# Fitting a nanobody to a helix and strand of bS6m

This site on the small ribosomal subunit protein bS6m, from leotiomyceta, poses a mixed chemical problem. Hydrophobic side chains lie among charged ones along a helix, while the neighbouring strand offers backbone groups that need hydrogen-bond partners once water is displaced.

Target sequence: MLYELIGVVRPGRPQEVKEIVLTAGQTILRGGGVIRDIANWGVFMLPRSATRSQMRYHEGHYFVLRYDSGVDAQRSLREALRLDPRVIRSSTVKLGDGKLESLSKLGKIRWATAGKDRELM

Starting nanobody (VHH): QWQLVESGGGLVQAGGSLRLSCTASGFTSLIIAMGWYRQTAGNEREWVAWIFSDGSTSYADSVKGRFTISRDNAKNTVYLQMNSLKPEDTAVYYCAAVEYNPASQTLHTYWGQGTPVTVSS

Structure prediction before any mutation:
Amino acid sequence: MLYELIGVVRPGRPQEVKEIVLTAGQTILRGGGVIRDIANWGVFMLPRSATRSQMRYHEGHYFVLRYDSGVDAQRSLREALRLDPRVIRSSTVKLGDGKLESLSKLGKIRWATAGKDRELM
Amino acid sequence: QWQLVESGGGLVQAGGSLRLSCTASGFTSLIIAMGWYRQTAGNEREWVAWIFSDGSTSYADSVKGRFTISRDNAKNTVYLQMNSLKPEDTAVYYCAAVEYNPASQTLHTYWGQGTPVTVSS
């Protein structure tokens, strides 16, 4: 099954994004999945502030992972991200049915005005 | 520029053995996993095995106990030792490599061109 995951990581520490991305990729691969691509979108303002682990965030570091996997691997990845205190938010949508709403749409709606950044490193 | 070169495919009788090789070259960043998929005509690619940078492995249920994946780090080469071959193992076998690019924080799967394996009864 083809899935799209949007992860939102607390900002300011690129090493944490690296660790989370690699762990997510390995979880999919160990279950016999395929990584189609991952996009590092960079830091953007959240549409609403969020609280995670007693910290309030107004920005998050977004990444998008598209992958093929079985249901068990998808559930394992979703649970791992849910438990990680560095992850402010995550959502997964199955792409096989077409036009499902997901956090991936946040970028299209809000991102043109969020920053003048370069998704720099 | 990157290359994945498979070799070792061919014709073998049922019950026989075959060893596939895949050599990776020209990748500029870290290869975190290498593995094998196979495809029969008219079907989707089927996962066979992964070997990860830490040396751990995983296998599809259909090949466990018959196939062994291994790696030679000095040659950047992975091997698939296929024993007790059956006619249903007939397929084109594709090498896959997953590269992590730390500058862009991206993961990409790269595919070889495939090596055909035919198992006659």
């Amino acid at each position: 099954m083809l899935y799209e995951l949007i992860g939102v990581v607390r900002p300011g520490r690129p090493q944490e994004v690296k660790e989370i991305v690699l762990t997510a990729g390995q979880t999919i691969l160990r279950g016999g999945g395929v990584i189609r691509d991952i996009a590092n979108w960079g830091v953007f303002m959240l549409p609403r502030s969020a609280t995670r682990s007693q910290m309030r965030y107004h920005e998050g570091h977004y990444f998008v992972l598209r992958y093929d996997s079985g249901v068990d691997a998808q559930r394992s990845l979703r649970e791992a991200l849910r438990l990680d205190p560095r992850v402010i938010r995550s959502s997964t949508v199955k792409l096989g049915d077409g036009k499902l709403e997901s956090l991936s749409k946040l970028g299209k709606i809000r991102w043109a005005t969020a920053g003048k950044d370069r998704e720099l490193m | 520029q990157w290359q994945l070169v498979e070799s070792g495919g061919g014709l073998v009788q049922a019950g026989g053995s075959l060893r596939l090789s895949c050599t990776a070259s020209g990748f500029t960043s870290l290869i975190i996993a290498m593995g094998w998929y196979r495809q029969t005509a008219g079907n989707e690619r089927e996962w066979v095995a992964w070997i990860f940078s830490d040396g751990s492995t995983s296998y599809a249920d259909s090949v466990k106990g018959r196939f062994t994946i291994s790696r030679d780090n000095a040659k950047n080469t992975v091997y698939l030792q296929m024993n007790s071959l059956k006619p249903e193992d007939t397929a084109v076998y594709y090498c896959a490599a997953v590269e992590y690019n730390p500058a862009s924080q991206t993961l990409h799967t790269y595919w070889g061109q495939g090596t055909p394996v035919t198992v006659s009864s």

All structures and binding effects described here were predicted by computation, not measured. Numbering is sequential along each chain and follows no antibody scheme. Each trial made one mutation in the template, meaning the best binder so far.

## The CDRs along the helix

In trial 1, Y to L at position 100 was predicted to weaken binding. This CDR3 tyrosine had rested against target K18 and L22. The leucine variant could not be placed reliably, so its contacts offered no explanation.

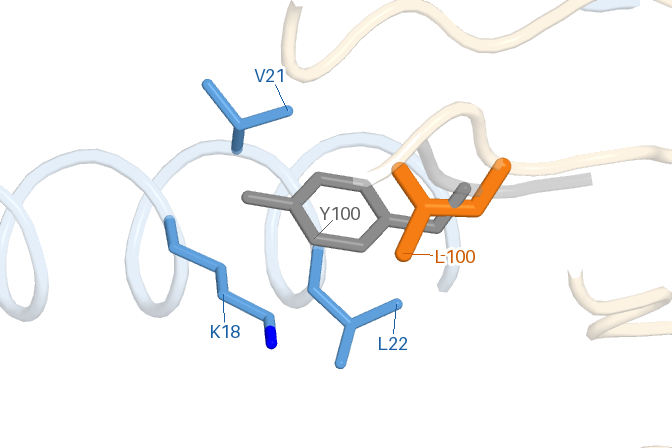
Y (gray) to L (orange) at position 100, with target K18, V21 and L22 in blue. Throughout, dashed lines are the polar contacts of just the one model drawn; a bond that most other predictions lack is treated as absent in the text.

Trial 2 examined S to M at position 58, and modelled binding was diminished. The CDR2 serine had only grazed target L29 and R30. Methionine may have lacked room, but without a dependable model of the complex this remained a guess.

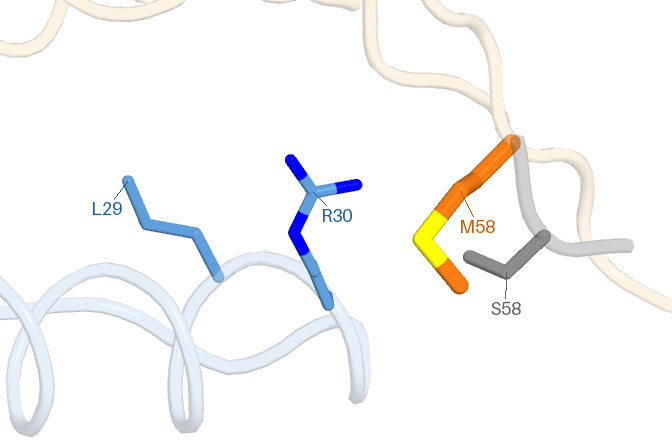
S to M at position 58, with target L29 and R30.

After I to W at position 32 in trial 3, the predicted interface was far more stable. In CDR1, isoleucine had reached only target L22, whereas tryptophan spanned L22, G25, Q26 and L29. Its broad ring probably exploited the space over G25, which has no side chain. The binder shifted, bringing its F52 against target Q26 and its T57 backbone into a hydrogen bond with target R30. This variant became the template.

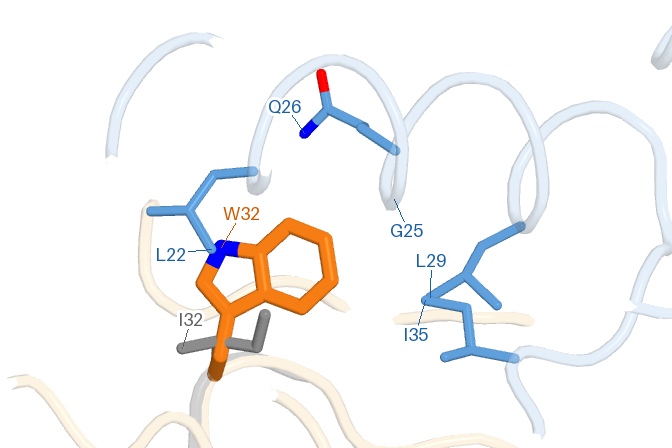
I to W at position 32, the old binder overlaid on the new pose, with target L22, G25, Q26 and L29.

In trial 4, the variant with W to L at position 32 was computed to bind much less strongly than the template. Leucine kept target L22 and Q26 but gave up G25 and L29, and binder T57 lost its hydrogen bond as the pose moved. Hydrophobicity without breadth was apparently insufficient.

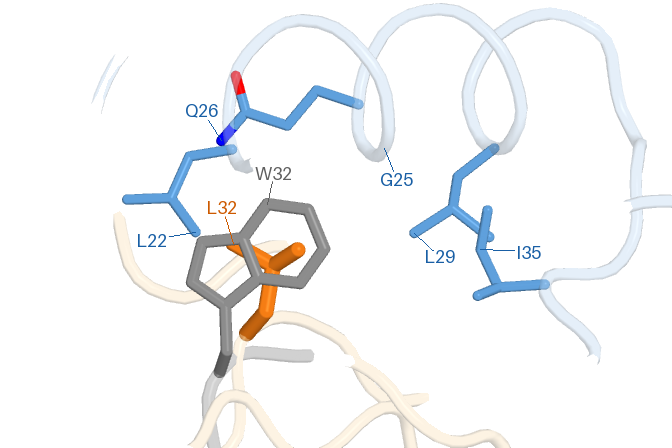
W to L at position 32, with target L22, G25, Q26 and L29.

## CDR3 between helix and strand

In trial 5, L to M at position 107 was predicted to strengthen binding. Methionine retained contact with target I35 and I38, including the backbone-to-backbone hydrogen bond with I38, but left V21 and L22. Binder Q105 gained target K18 and lost its hydrogen bond to target N40. These contacts did not clearly explain the gain, though a flexible, unbranched chain may have fitted more easily. M107 was carried forward.

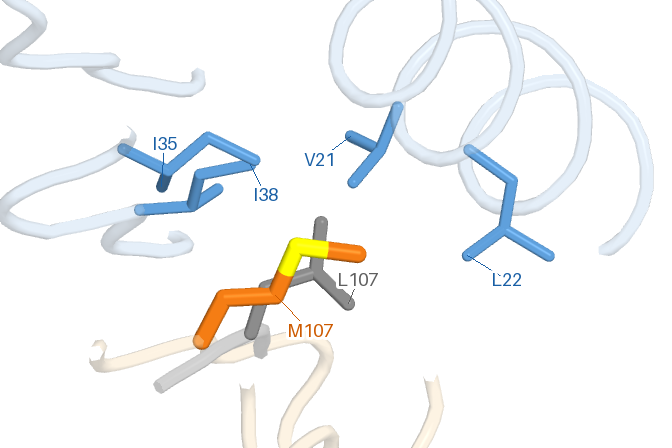
L to M at position 107, with target V21, L22, I35 and I38.

Trial 6 tested T to M at position 109, which reduced predicted binding. Threonine had hydrogen-bonded to the backbone of target I35. Methionine replaced that bond with nonpolar contact to target L29, V34 and I35, a trade that may have left a polar backbone group unsatisfied.

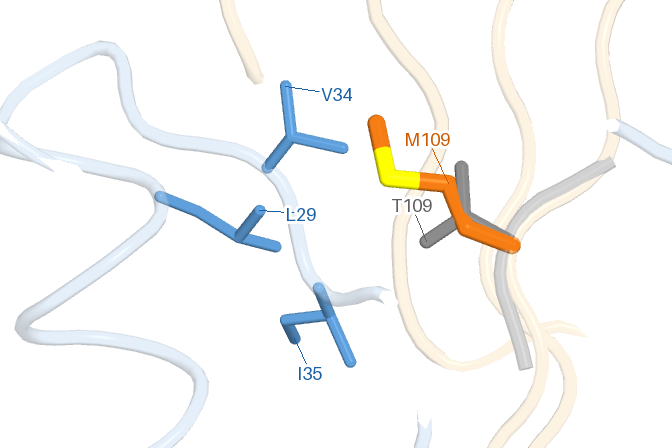
T to M at position 109, the old binder overlaid on the new pose, with target L29, V34 and I35.

With V to M at position 98 in trial 7, the interface was expected to be much less stable. Valine had only brushed target L29, and the variant gave no trustworthy binding geometry. Crowding by the longer chain was possible but unconfirmed.

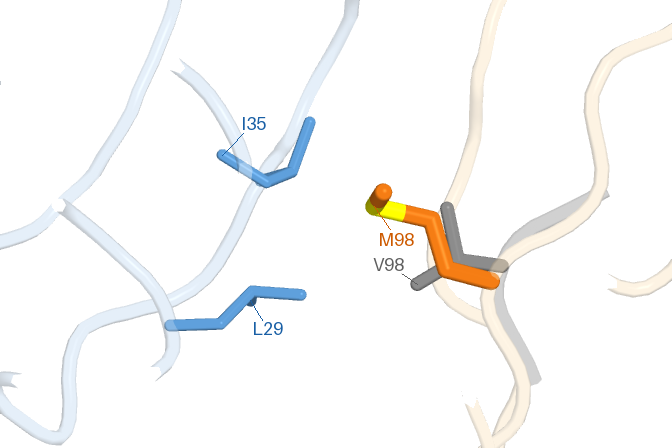
V to M at position 98, with target L29 and I35.

In trial 8, the variant with Q to I at position 105 seemed, as modelled, to bind more strongly than the template. Glutamine had touched target K18 and N40, and isoleucine added V17 and V21. Covering these valines with a nonpolar side chain plausibly outweighed the loss of the hydrogen bond from binder W50 to the target L29 backbone. I105 joined W32 and M107 in the template.

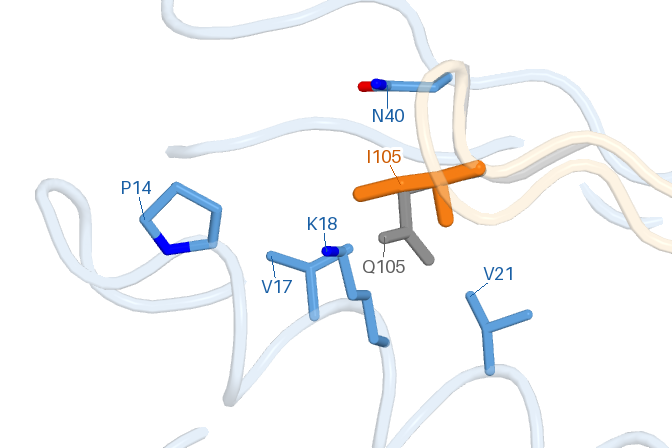
Q to I at position 105, the old binder overlaid on the new pose, with target V17, K18, V21 and N40.

## CDR3 around target K18, L22 and N40

In trial 9, Y to A at position 100 was predicted to weaken binding greatly. Tyrosine had covered target L22, while alanine made no lasting contact. Binder M107 reached L22 and binder W50 regained its hydrogen bond, but these apparently could not replace the ring.

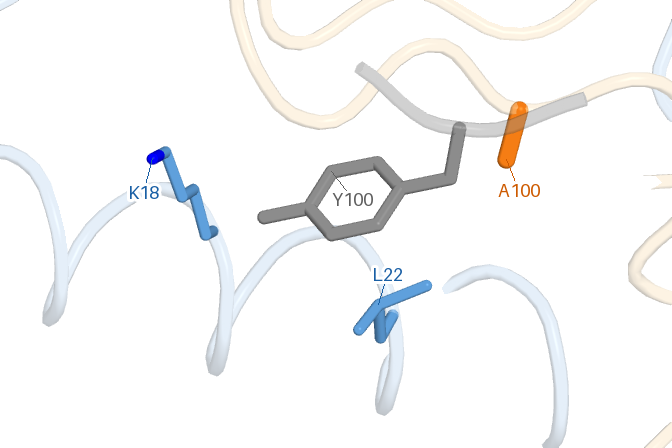
Y to A at position 100, with target K18 and L22.

Trial 10 examined P to D at position 102, and computed binding was essentially unaffected. Proline had skimmed target K18, whereas aspartate formed a salt bridge with it. The cost of desolvating the charges or loosening the loop may have cancelled the benefit. The template kept proline.

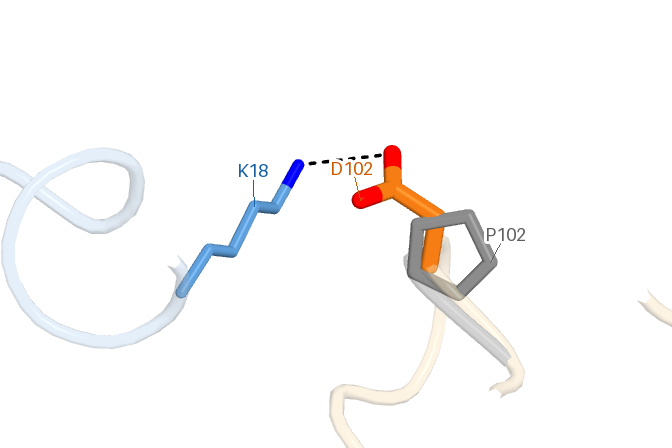
P to D at position 102, with target K18.

After Y to F at position 100 in trial 11, the modelled interface was about as stable as before. Phenylalanine retained target L22 and added K18, which also hydrogen-bonded to the binder P102 backbone. The hydroxyl therefore seemed dispensable, although tyrosine stayed in the template.

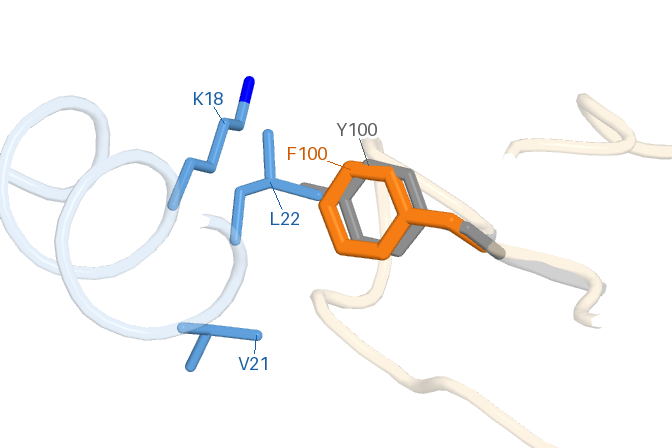
Y to F at position 100, with target K18, V21 and L22.

In trial 12, the variant with Y to V at position 100 was expected to bind far less strongly than the template. Valine still touched target L22 in a shifted pose, so contact alone did not explain the drop. A short, branched chain probably covered less surface than a ring.

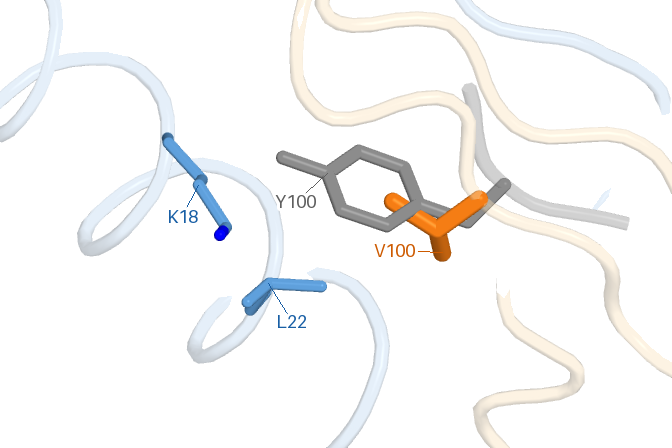
Y to V at position 100, with target K18 and L22.

In trial 13, S to P at position 104 was predicted to weaken binding. The serine backbone had hydrogen-bonded to target N40, while proline held no persistent contact. Proline lacks an amide hydrogen and restricts backbone shape, either of which could have broken that bond.

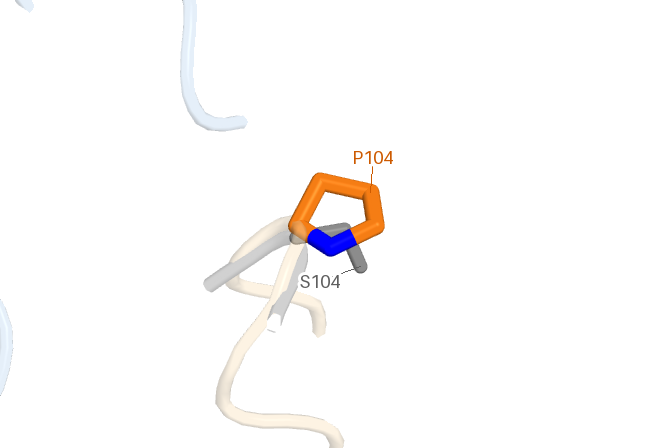
S to P at position 104, with no target residue near enough to draw.

Trial 14 tested M to F at position 107, and predicted binding fell sharply. Phenylalanine reached target V21 and L22 as well as I35 and I38, but the backbone hydrogen bond with I38 disappeared. The rigid ring may have pushed the loop off the strand.

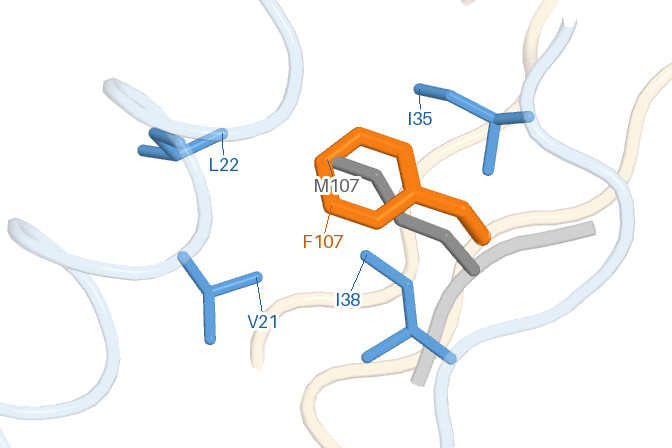
M to F at position 107, with target V21, L22, I35 and I38.

After Y to G at position 100 in trial 15, the computed interface was far less stable. Contact with target L22 vanished, the pose shifted, and binder S104 lost its bond to target N40. Besides removing the ring, glycine may have made CDR3 too flexible.

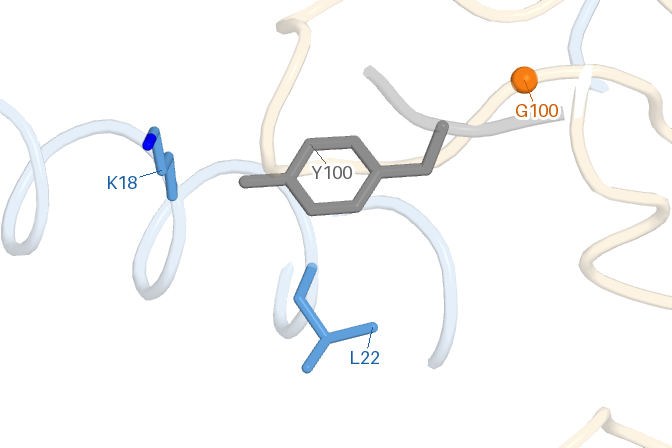
Y to G at position 100, with target K18 and L22.

## CDR2 and CDR1 near target Q26

In trial 16, the variant with D to T at position 54 was modelled to bind about as strongly as the template and was not retained. This CDR2 aspartate had formed a salt bridge with target R30 in the starting design, but in the template it only grazed target Q26. Threonine made no consistent contact, so there was probably little to lose.

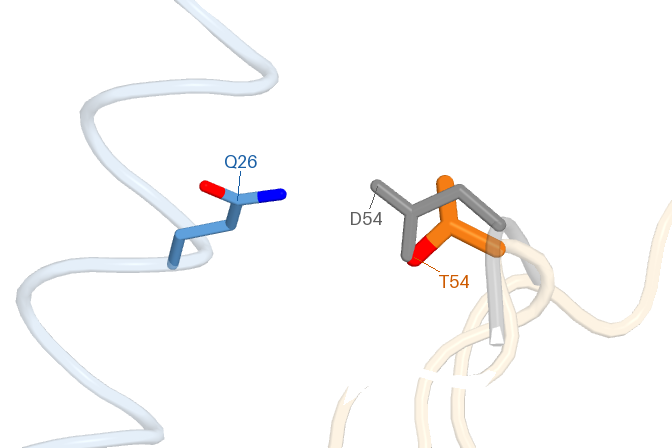
D to T at position 54, with target Q26.

In trial 17, W to Y at position 32 was predicted to weaken binding. Tyrosine kept target L22 and L29 but lost G25 and Q26, and binder S58 parted from target R30. A single ring seemed an incomplete substitute for the wider indole.

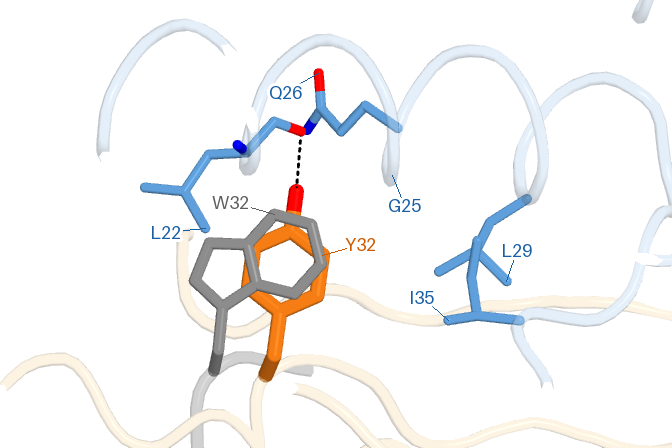
W to Y at position 32, with target L22, G25, Q26 and L29.

## CDR3 near target R36 and D117

Trial 18 examined H to K at position 108, and predicted binding was little changed. Histidine had hydrogen-bonded to target D117 and the target R36 backbone, whereas lysine only brushed target R36 and D37. The contacts left this tolerance unexplained, though water may have replaced the lost partners cheaply. Histidine was kept.

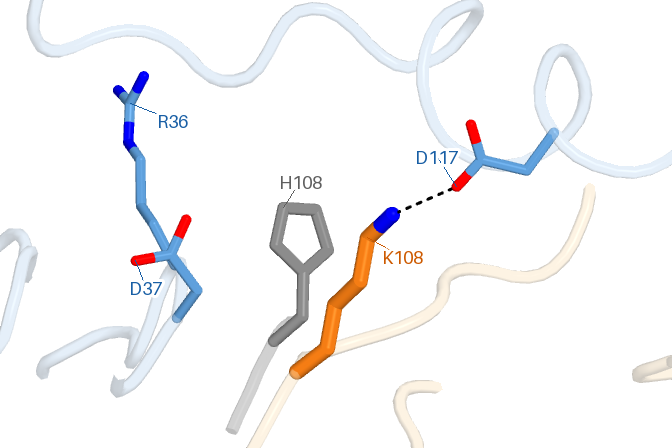
H to K at position 108, with target R36, D37 and D117.

## The whole interface

The best design combined I to W at position 32, Q to I at position 105 and L to M at position 107. Its interface was confidently modelled, and its predicted binding was far better than that of the start.

Final sequence: QWQLVESGGGLVQAGGSLRLSCTASGFTSLIWAMGWYRQTAGNEREWVAWIFSDGSTSYADSVKGRFTISRDNAKNTVYLQMNSLKPEDTAVYYCAAVEYNPASITMHTYWGQGTPVTVSS

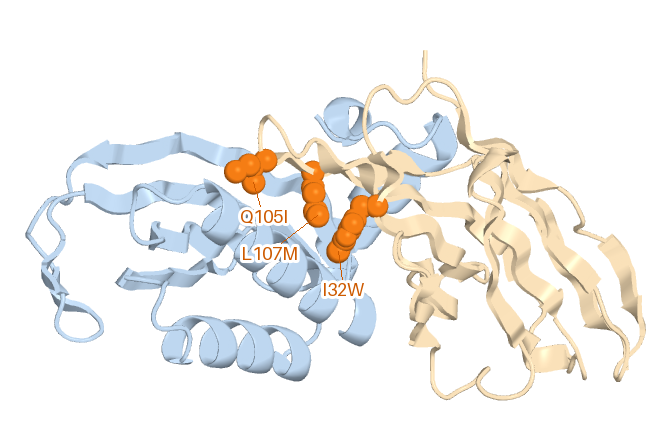
The final complex, with the target pale blue, the binder pale orange and side chains that differ from the start as orange spheres.

The predictions favored a binder that covered the target helix with well-fitted nonpolar groups: tryptophan at 32, an aromatic tyrosine or phenylalanine at 100, and isoleucine at 105. Along the strand, they favored flexible methionine at 107 and preserved hydrogen bonds from binder S104, M107 and T109. Binder Y37, W47, W50 and F52 also lined the interface but were not varied.

The predictions disfavored smaller residues at 32, small or aliphatic ones at 100, proline at 104, phenylalanine at 107, and methionine at 58, 98 or 109. The charge changes tried at 54, 102 and 108 made little difference. Extra hydrophobic contact was a poor predicted trade wherever it cost a hydrogen bond to the target strand.